Designing a Minibinder Against MoaD, Mutant by Mutant

Let's begin with the surface our binder covers. It is a greasy patch on the target's strands, flanked by a basic helix residue on one side and, on the other, by loops that include a lysine and a histidine. Beyond the patch runs the flexible tail, ending in two glycines. The target is MoaD, the molybdenum cofactor biosynthesis protein, from Desulfurella, and the sequence shown may be one domain of it. MoaD is a small sulfur carrier, and that glycine tail is where the sulfur rides.

Everything here, structures and outcomes alike, is computed; nothing has been measured in an assay.

Target, MoaD: MIIRFYSTLREKVGKSVEINKDQVDIKSLIELLGIKDYIVDNNNLVIGTMILVNGKNILHINGLGTIVKNNDSVDFFPPAAGG
Binder, starting design: SFSGLPPDEVEEMAETLRKAAIGQAKEMGDEKVLEVVEEIIDKIEKGEITREQILEELGKLSPEDASIFYDRGIYMYMVLAAARQ

Here is the predicted structure of the unmutated complex.
Amino acid sequence: MIIRFYSTLREKVGKSVEINKDQVDIKSLIELLGIKDYIVDNNNLVIGTMILVNGKNILHINGLGTIVKNNDSVDFFPPAAGG
Amino acid sequence: SFSGLPPDEVEEMAETLRKAAIGQAKEMGDEKVLEVVEEIIDKIEKGEITREQILEELGKLSPEDASIFYDRGIYMYMVLAAARQ
């Protein structure tokens, strides 16, 4: 799976990372990537965070329980608090 | 605010958000949303809409339409496009 990061996340973890796993849910992926502190508060996404799986917002799939497969693309857009 | 981002990152975000907005509108079968999204994106990409006009269109959205635009990345794309000008 290809993971892309934008804005303040890009500054913290870089432009992208490739992960070779059969599948993982978004919640576990966030923890694996070490980005939980930037985009999660009390087990919920910080307001303004958008996460796309193959160009589709996870809110329209299964939220943090959305399954990502090895051939998927994931885009992390943190809240627009950057500048 | 996206004003501090490198120009190439701004273009990368815009491209990703544009594709996501169009793809989701087509997949979800919301013809009214698709028509509006394609028209707005076309005007932005052609340089036929100003920052002030983009912000006016965002301000006209009902709370329900704003939620849809937000969830599908359309709102973020339009804010980013306004900031590019």

On the target, the greasy patch is Y6, M50, L52 and F77, the basic helix residue is R10, and the loop pair is K56 and H60. The tail runs from P78 to G83. The binder is an 85-residue helical minibinder. It lays helix 1 and helix 4 across the patch, with its first few residues along the tail. This design is our first template, and each mutant is compared with the template of its moment.

Mutant 1. Three substitutions on helix 1: E9K, A20G and E27D. In the template, the E9 side chain hydrogen-bonds to the backbone of target S7 and lies against R10. A20 touches G55, and E27 forms a salt bridge with K56. The model suggests that this trio leaves affinity for the target much lower than before, so the template stays. No clear pose emerges, so new contacts can't be read. Placing a lysine near R10 may contribute, but the three changes can't be separated.

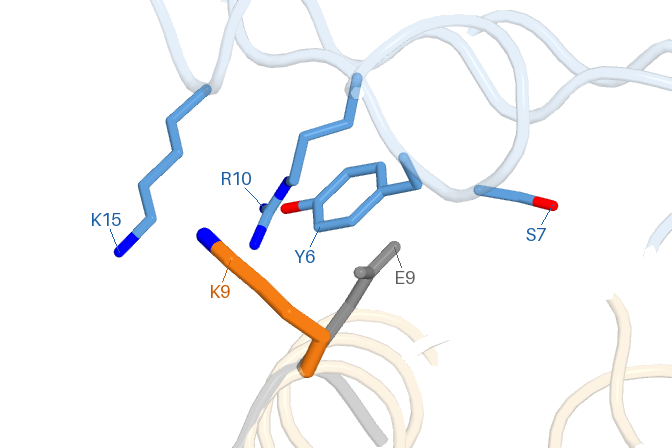
E9K laid onto the earlier design's pose, with target residues Y6, S7, R10 and K15; the old side chain is gray, the new one orange and the target blue. Each close-up shows one of several predicted models, with close polar atoms joined by dashes; some don't hold up in repeat predictions, and the text doesn't count them.

Mutant 2. The substitution is Y70P, on helix 4. The Y70 side chain hydrogen-bonds to the backbone of target G48. Per the model, Y70P probably impairs recognition of the target, and we keep the template. P70 now rests against M50, while two hydrogen bonds to N57 disappear, one from Q24 and one from the D71 backbone. The likely reason is that proline has no hydroxyl to offer and sits poorly inside a helix.

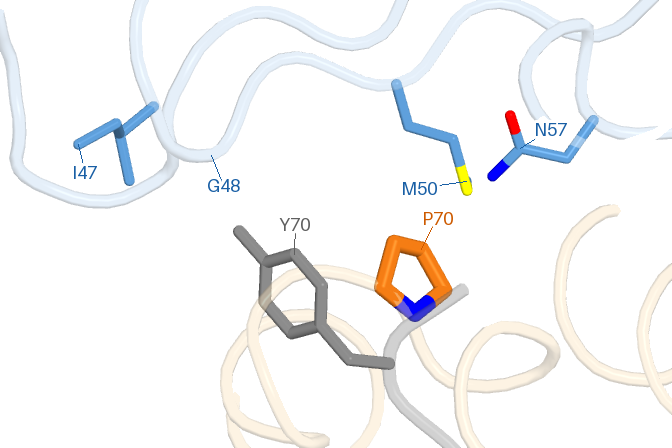
Y70P, with target residues I47, G48, M50 and N57.

Mutant 3. Three substitutions: T16V on helix 1, K26I on the same helix, and D42S on helix 2. T16 hydrogen-bonds to target Y6 and lies against F77; K26 and D42 have no lasting contact with the target. With this trio, the binder may well bind the target more avidly, so all three are carried into the template. V16 keeps F77 and gives up the hydrogen bond. A greasier side chain plausibly suits F77, though the trio shares the credit.

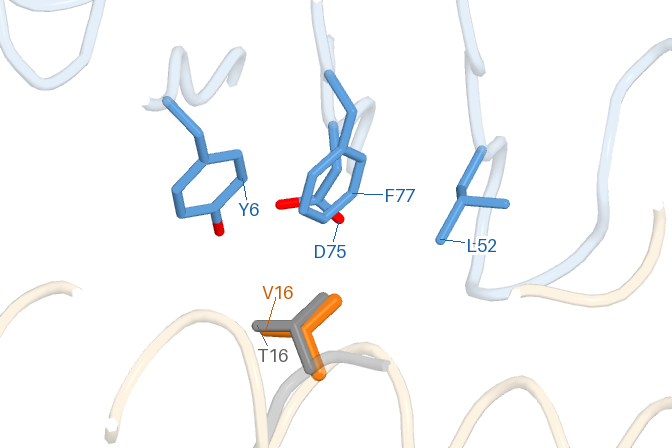
T16V, with target residues Y6, L52, D75 and F77.

Mutant 4. The substitution is L5F, in the loop before helix 1, where L5 sits against target S7. The L5F variant is predicted to bind less strongly, and the template holds. F5 touches both S7 and A80, but F2 loses its own contact with A80. It looks as though the bulkier ring simply displaces its neighbor.

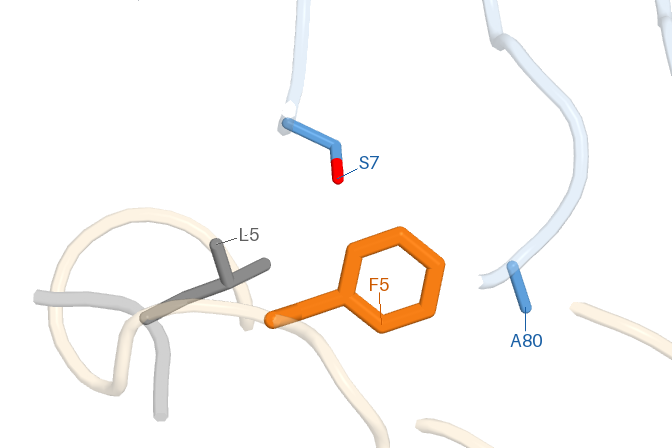
L5F, with target residues S7 and A80.

Mutant 5. Two substitutions: E27L on helix 1 and D71R on helix 4. E27 has its salt bridge with target K56, and the D71 backbone hydrogen-bonds to N57. Put simply, the pair is predicted to make this binder stick to the target far less tightly, so neither change is kept. L27 still lies along K56, but without the charge pairing, which may be part of the cost. R71 keeps the backbone hydrogen bond. Nearby, Q24 gains H60 but loses its bond to N57, and A20 loses G55. The two changes remain entangled.

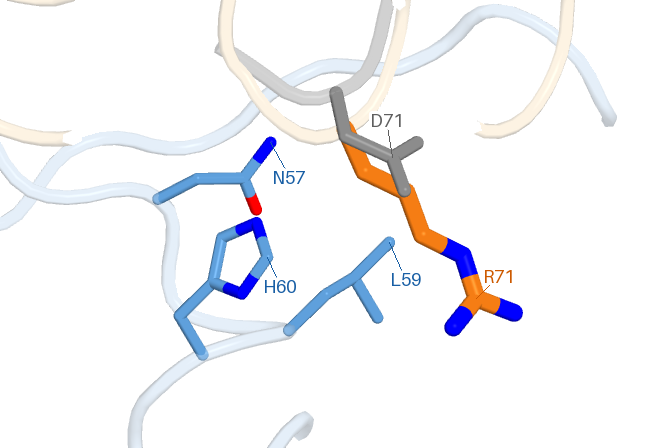
D71R, with target residues N57, L59 and H60.

Mutant 6. Two more: L5Q in the loop and R72T on helix 4. L5 sits against target S7, while R72 only grazes H60. The model suggests that the pair leaves affinity for the target much lower than before; the template is unchanged. Neither new residue holds a lasting contact. F2 also lets go of A80, A20 of G55, and E9 of its salt bridge with R10. Swapping greasy leucine for polar glutamine may loosen this end, but R72T could share the blame.

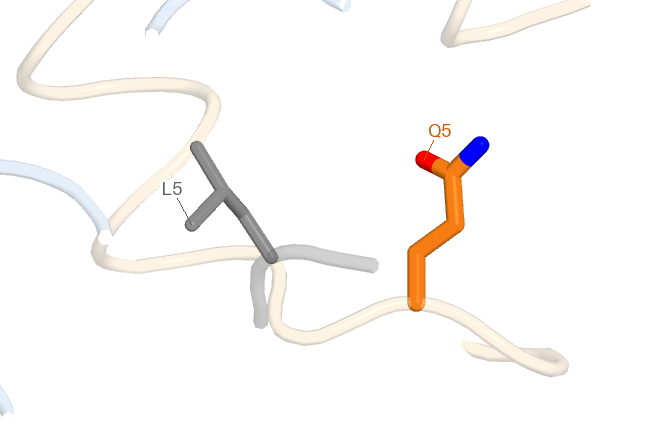
L5Q, with the old binder laid onto the new pose; no target residue is close enough to be drawn.

Mutant 7. Here E9K stands alone. In the current template, E9 hydrogen-bonds through its side chain to the backbone of target S7 and forms a salt bridge with R10. Per the model, E9K probably impairs recognition of the target, and severely, so E9 stays. The model finds no pose it trusts. The simplest inference is charge: lysine and R10 are both positive.

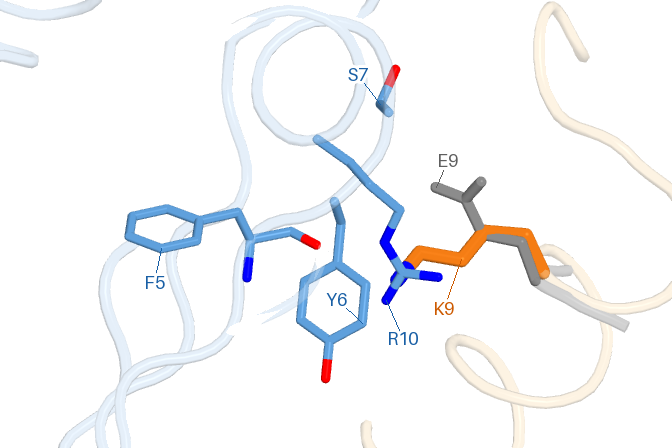
E9K laid onto the earlier design's pose, with target residues F5, Y6, S7 and R10.

Mutant 8. The substitution is M28L, toward the end of helix 1, where M28 lies against target H60. With M28L, the binder may well bind the target just as before; the template keeps its methionine. L28 touches H60 too. One greasy side chain of similar size seems to do the other's job.

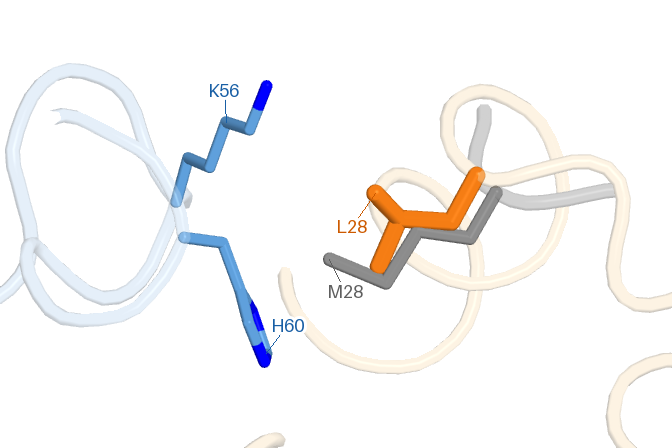
M28L, with target residues K56 and H60.

Mutant 9. The substitution is M13V, in the middle of the helix 1 face. M13 reaches both Y6 and F77 of the target. The M13V variant is predicted to bind far less strongly, so M13 remains. The pose is too uncertain to read contacts from. Valine is greasy as well, but shorter, and may not fill the space between those two rings.

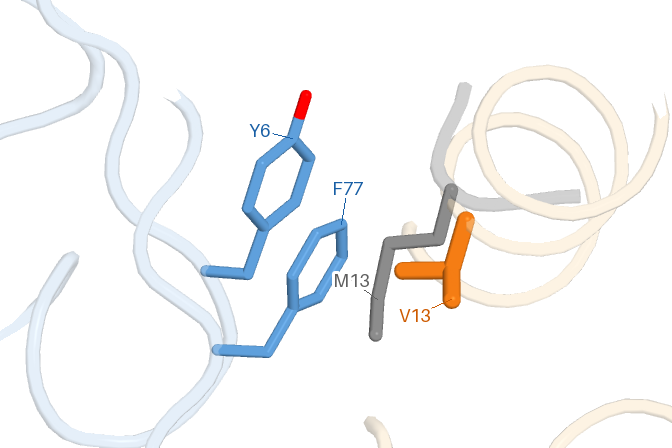
M13V, with target residues Y6 and F77.

Mutant 10. Three substitutions: L5T, E12Y and M13Y. L5 sits against target S7, E12 touches Y6 and forms a salt bridge with R10, and M13 covers Y6 and F77. Put simply, the trio is expected to make this binder stick to the target much less tightly, and the template stands. Again there is no dependable pose. Tyrosine can't replace the negative charge of E12 opposite R10, which may matter here, but no single change can be blamed.

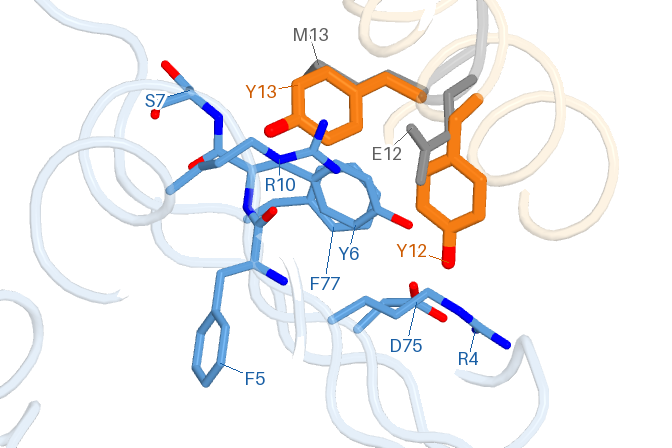
M13Y and E12Y laid onto the earlier design's pose, with target residues R4, F5, Y6, S7, R10, D75 and F77.

Mutant 11. Three on helix 1: E9I, V16A and E27D. E9 holds target S7 and R10, V16 lies against F77, and E27 pairs with K56. The model suggests that the trio leaves affinity for the target far lower than before, so none is adopted. The binding pose is unresolved. Isoleucine has no charge to offer R10, a plausible share of the loss, though the other two changes are mixed in.

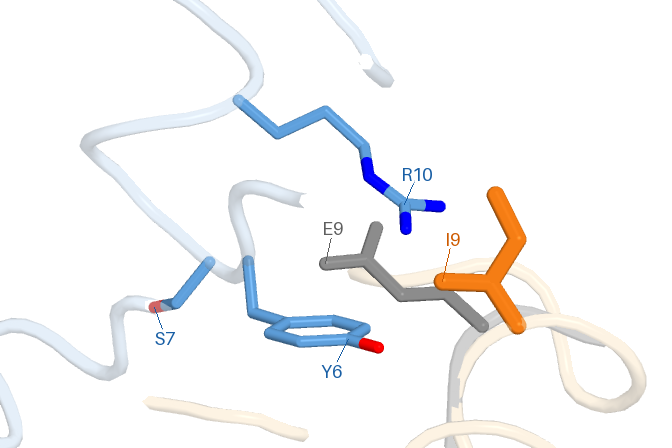
E9I laid onto the earlier design's pose, with target residues Y6, S7 and R10.

Mutant 12. Three in the greasy center: M13E, V16I and M76D. M13 touches target Y6 and F77, V16 touches F77, and M76, on helix 4, touches M50 and F77. Per the model, the trio probably impairs recognition of the target badly; the template is kept. No reliable pose comes out. Two acids placed against a greasy patch are the likeliest problem, and this mutant says little about V16I by itself.

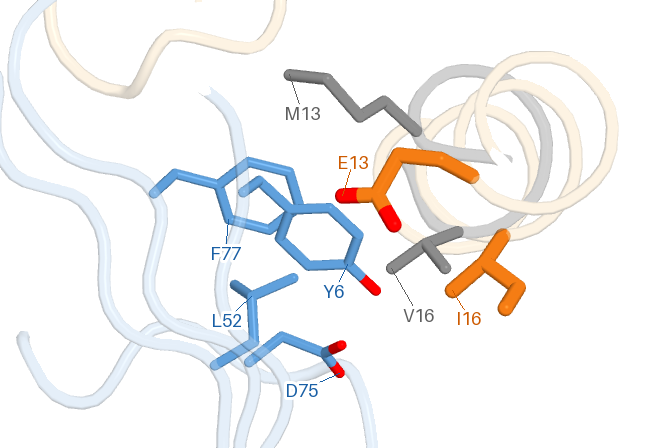
V16I and M13E laid onto the earlier design's pose, with target residues Y6, L52, D75 and F77.

Mutant 13. The substitution is S1L, at the very first residue. S1 pairs backbone to backbone with A81 in the target's tail. With S1L, the binder may well bind the target less avidly, so S1 stays. L1 makes only slight contact with A80, and the backbone pairing is gone. The larger side chain may push the chain end out of place.

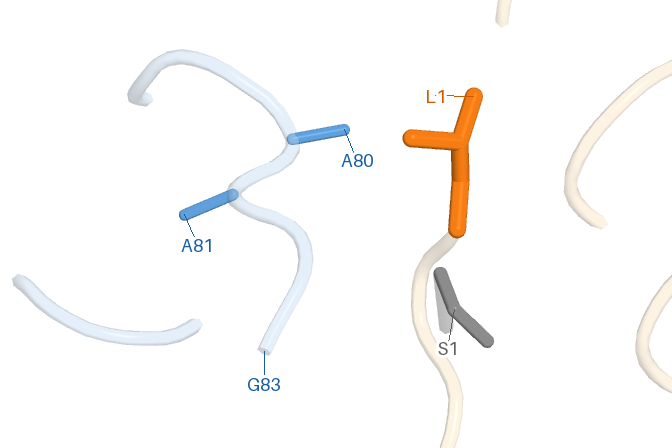
S1L, with target residues A80, A81 and G83.

Mutant 14. Two substitutions: F2Y in the loop and Q24I on helix 1. F2 lies against target A80; Q24 rests on K56, and its side chain hydrogen-bonds to the backbone of N57. The double variant is predicted to bind far less strongly, and the template is retained. Contacts can't be read from so unsure a pose. Isoleucine can't make the hydrogen bond Q24 makes, but F2Y may be just as responsible.

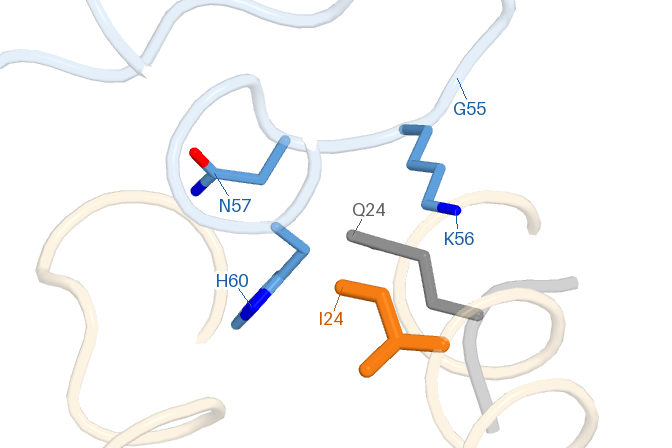
Q24I, with target residues G55, K56, N57 and H60.

Mutant 15. The substitution is V16Y, and V16 touches target F77. Put simply, V16Y is predicted to make this binder stick to the target much less tightly, so valine remains. Yet the new contacts look generous: Y16 touches L52, D75 and F77, and hydrogen-bonds to D75 and to the backbone of G55. The contacts don't explain the drop. Tyrosine's bulk may carry a cost they don't show.

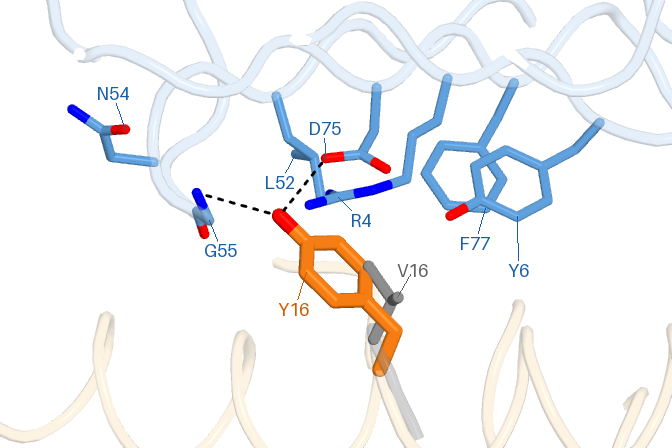
V16Y, with target residues R4, Y6, L52, N54, G55, D75 and F77.

Mutant 16. Back to the first residue, with S1Y. S1 has its backbone pairing with target A81. The model suggests that S1Y leaves affinity for the target lower than before, and the template holds. Y1 does gain a side-chain hydrogen bond to the backbone of P78 and a contact with A80. But the A81 pairing goes, F2 loses A80, and E12 loses Y6. The big ring probably crowds its neighbors.

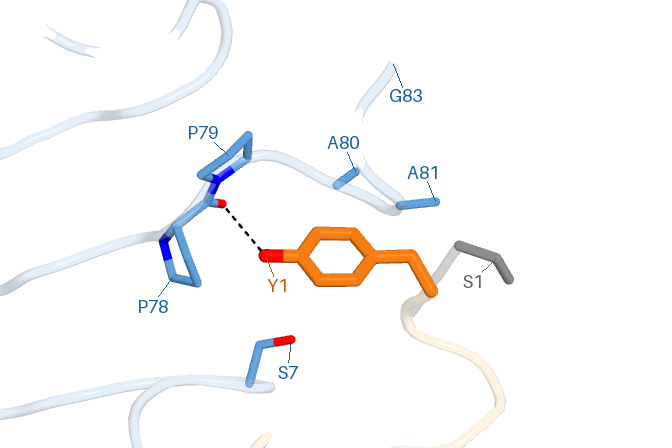
S1Y, with target residues S7, P78, P79, A80, A81 and G83.

Mutant 17. Three substitutions: S1P, A20S and Q24E. S1 pairs with target A81, A20 touches G55, and Q24 holds K56 and the backbone of N57. Per the model, the trio probably impairs recognition of the target; nothing is carried over. S20 adds a hydrogen bond to the backbone of G55, and E24 keeps both of Q24's contacts. P1 touches A80 but loses the A81 pairing, while M28 loses H60 and M76 loses F77. The missing tail pairing is a reasonable suspect, not a proven one.

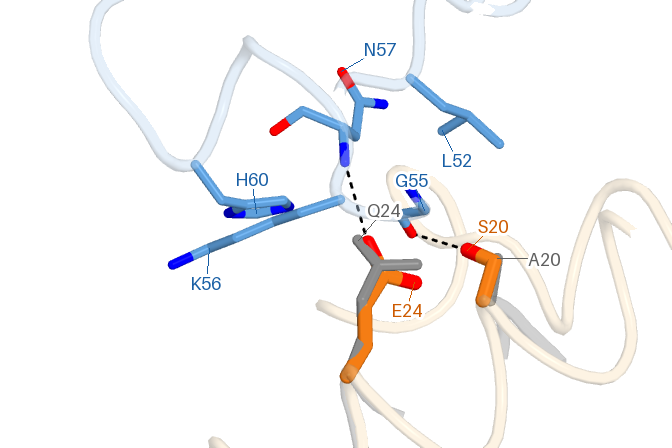
Q24E and A20S, with target residues L52, G55, K56, N57 and H60.

Mutant 18. Two substitutions: E38K on helix 2 and D71E on helix 4. E38 has no lasting contact with the target, and the D71 backbone hydrogen-bonds to N57. With this pair, the binder may well bind the target more avidly, and both changes enter the template. E71 keeps the backbone bond and adds a hydrogen bond to H60. Glutamate is an acid like aspartate, only longer, so extra reach may help. K38 still touches nothing, but its share can't be ruled out.

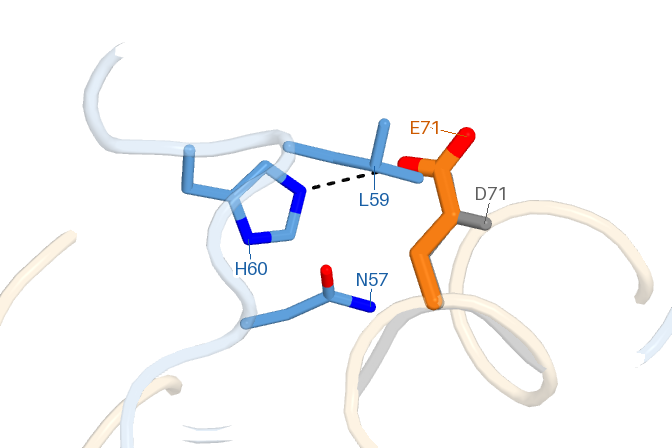
D71E, with target residues N57, L59 and H60.

Mutant 19. The substitution is R72M, on helix 4, where R72 only brushes target H60. The R72M variant is predicted to bind more strongly, and M72 joins the template. It settles against M50 and L52. F2 gains S7, the S67 backbone hydrogen-bonds to H60, and I68 touches H60 as well. In exchange, V16 loses D75, Q24 its bond to N57, and E27 its contact with K56. A greasy side chain on a greasy patch is the natural explanation.

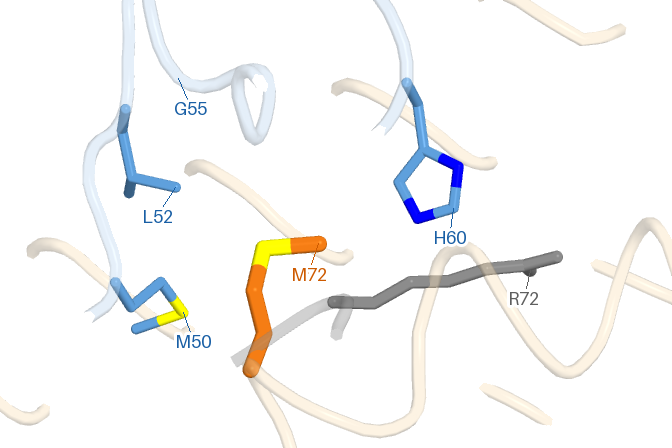
R72M, with target residues M50, L52, G55 and H60.

That last template is the best design overall. It carries T16V, K26I, E38K, D42S, D71E and R72M, and is predicted to bind far better than the start.

Final design: SFSGLPPDEVEEMAEVLRKAAIGQAIEMGDEKVLEVVKEIISKIEKGEITREQILEELGKLSPEDASIFYEMGIYMYMVLAAARQ

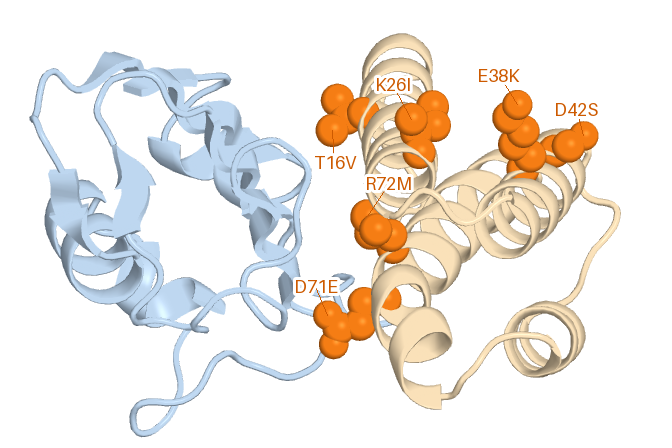
The whole final complex, target pale blue and binder pale orange, with the side chains that differ from the start as orange spheres.

So what does this target want from a binder? Over the patch of Y6, M50, L52 and F77, the predictions favor greasy side chains that fit. Position 13 seems to want methionine's length, since valine alone is predicted to cost a great deal. Position 72 gains from methionine. Position 16 does well with valine, while tyrosine looks too costly there despite its contacts; alanine and isoleucine were tried only in company.

Opposite R10, the predictions favor an acid at position 9, and lysine is clearly one to avoid. E12 probably belongs to the same charge pairing, though it was never tested alone. Near N57 and H60, glutamate at 71 looks promising, with the caveat that it arrived alongside E38K. Position 28 accepts methionine or leucine equally.

Along the tail, the predictions favor a small serine at position 1, where every replacement tried loses the backbone pairing with A81, and leucine rather than phenylalanine at position 5. At position 70, keep tyrosine and avoid proline. Positions 20, 24 and 27 changed only in groups, so their lessons stay open.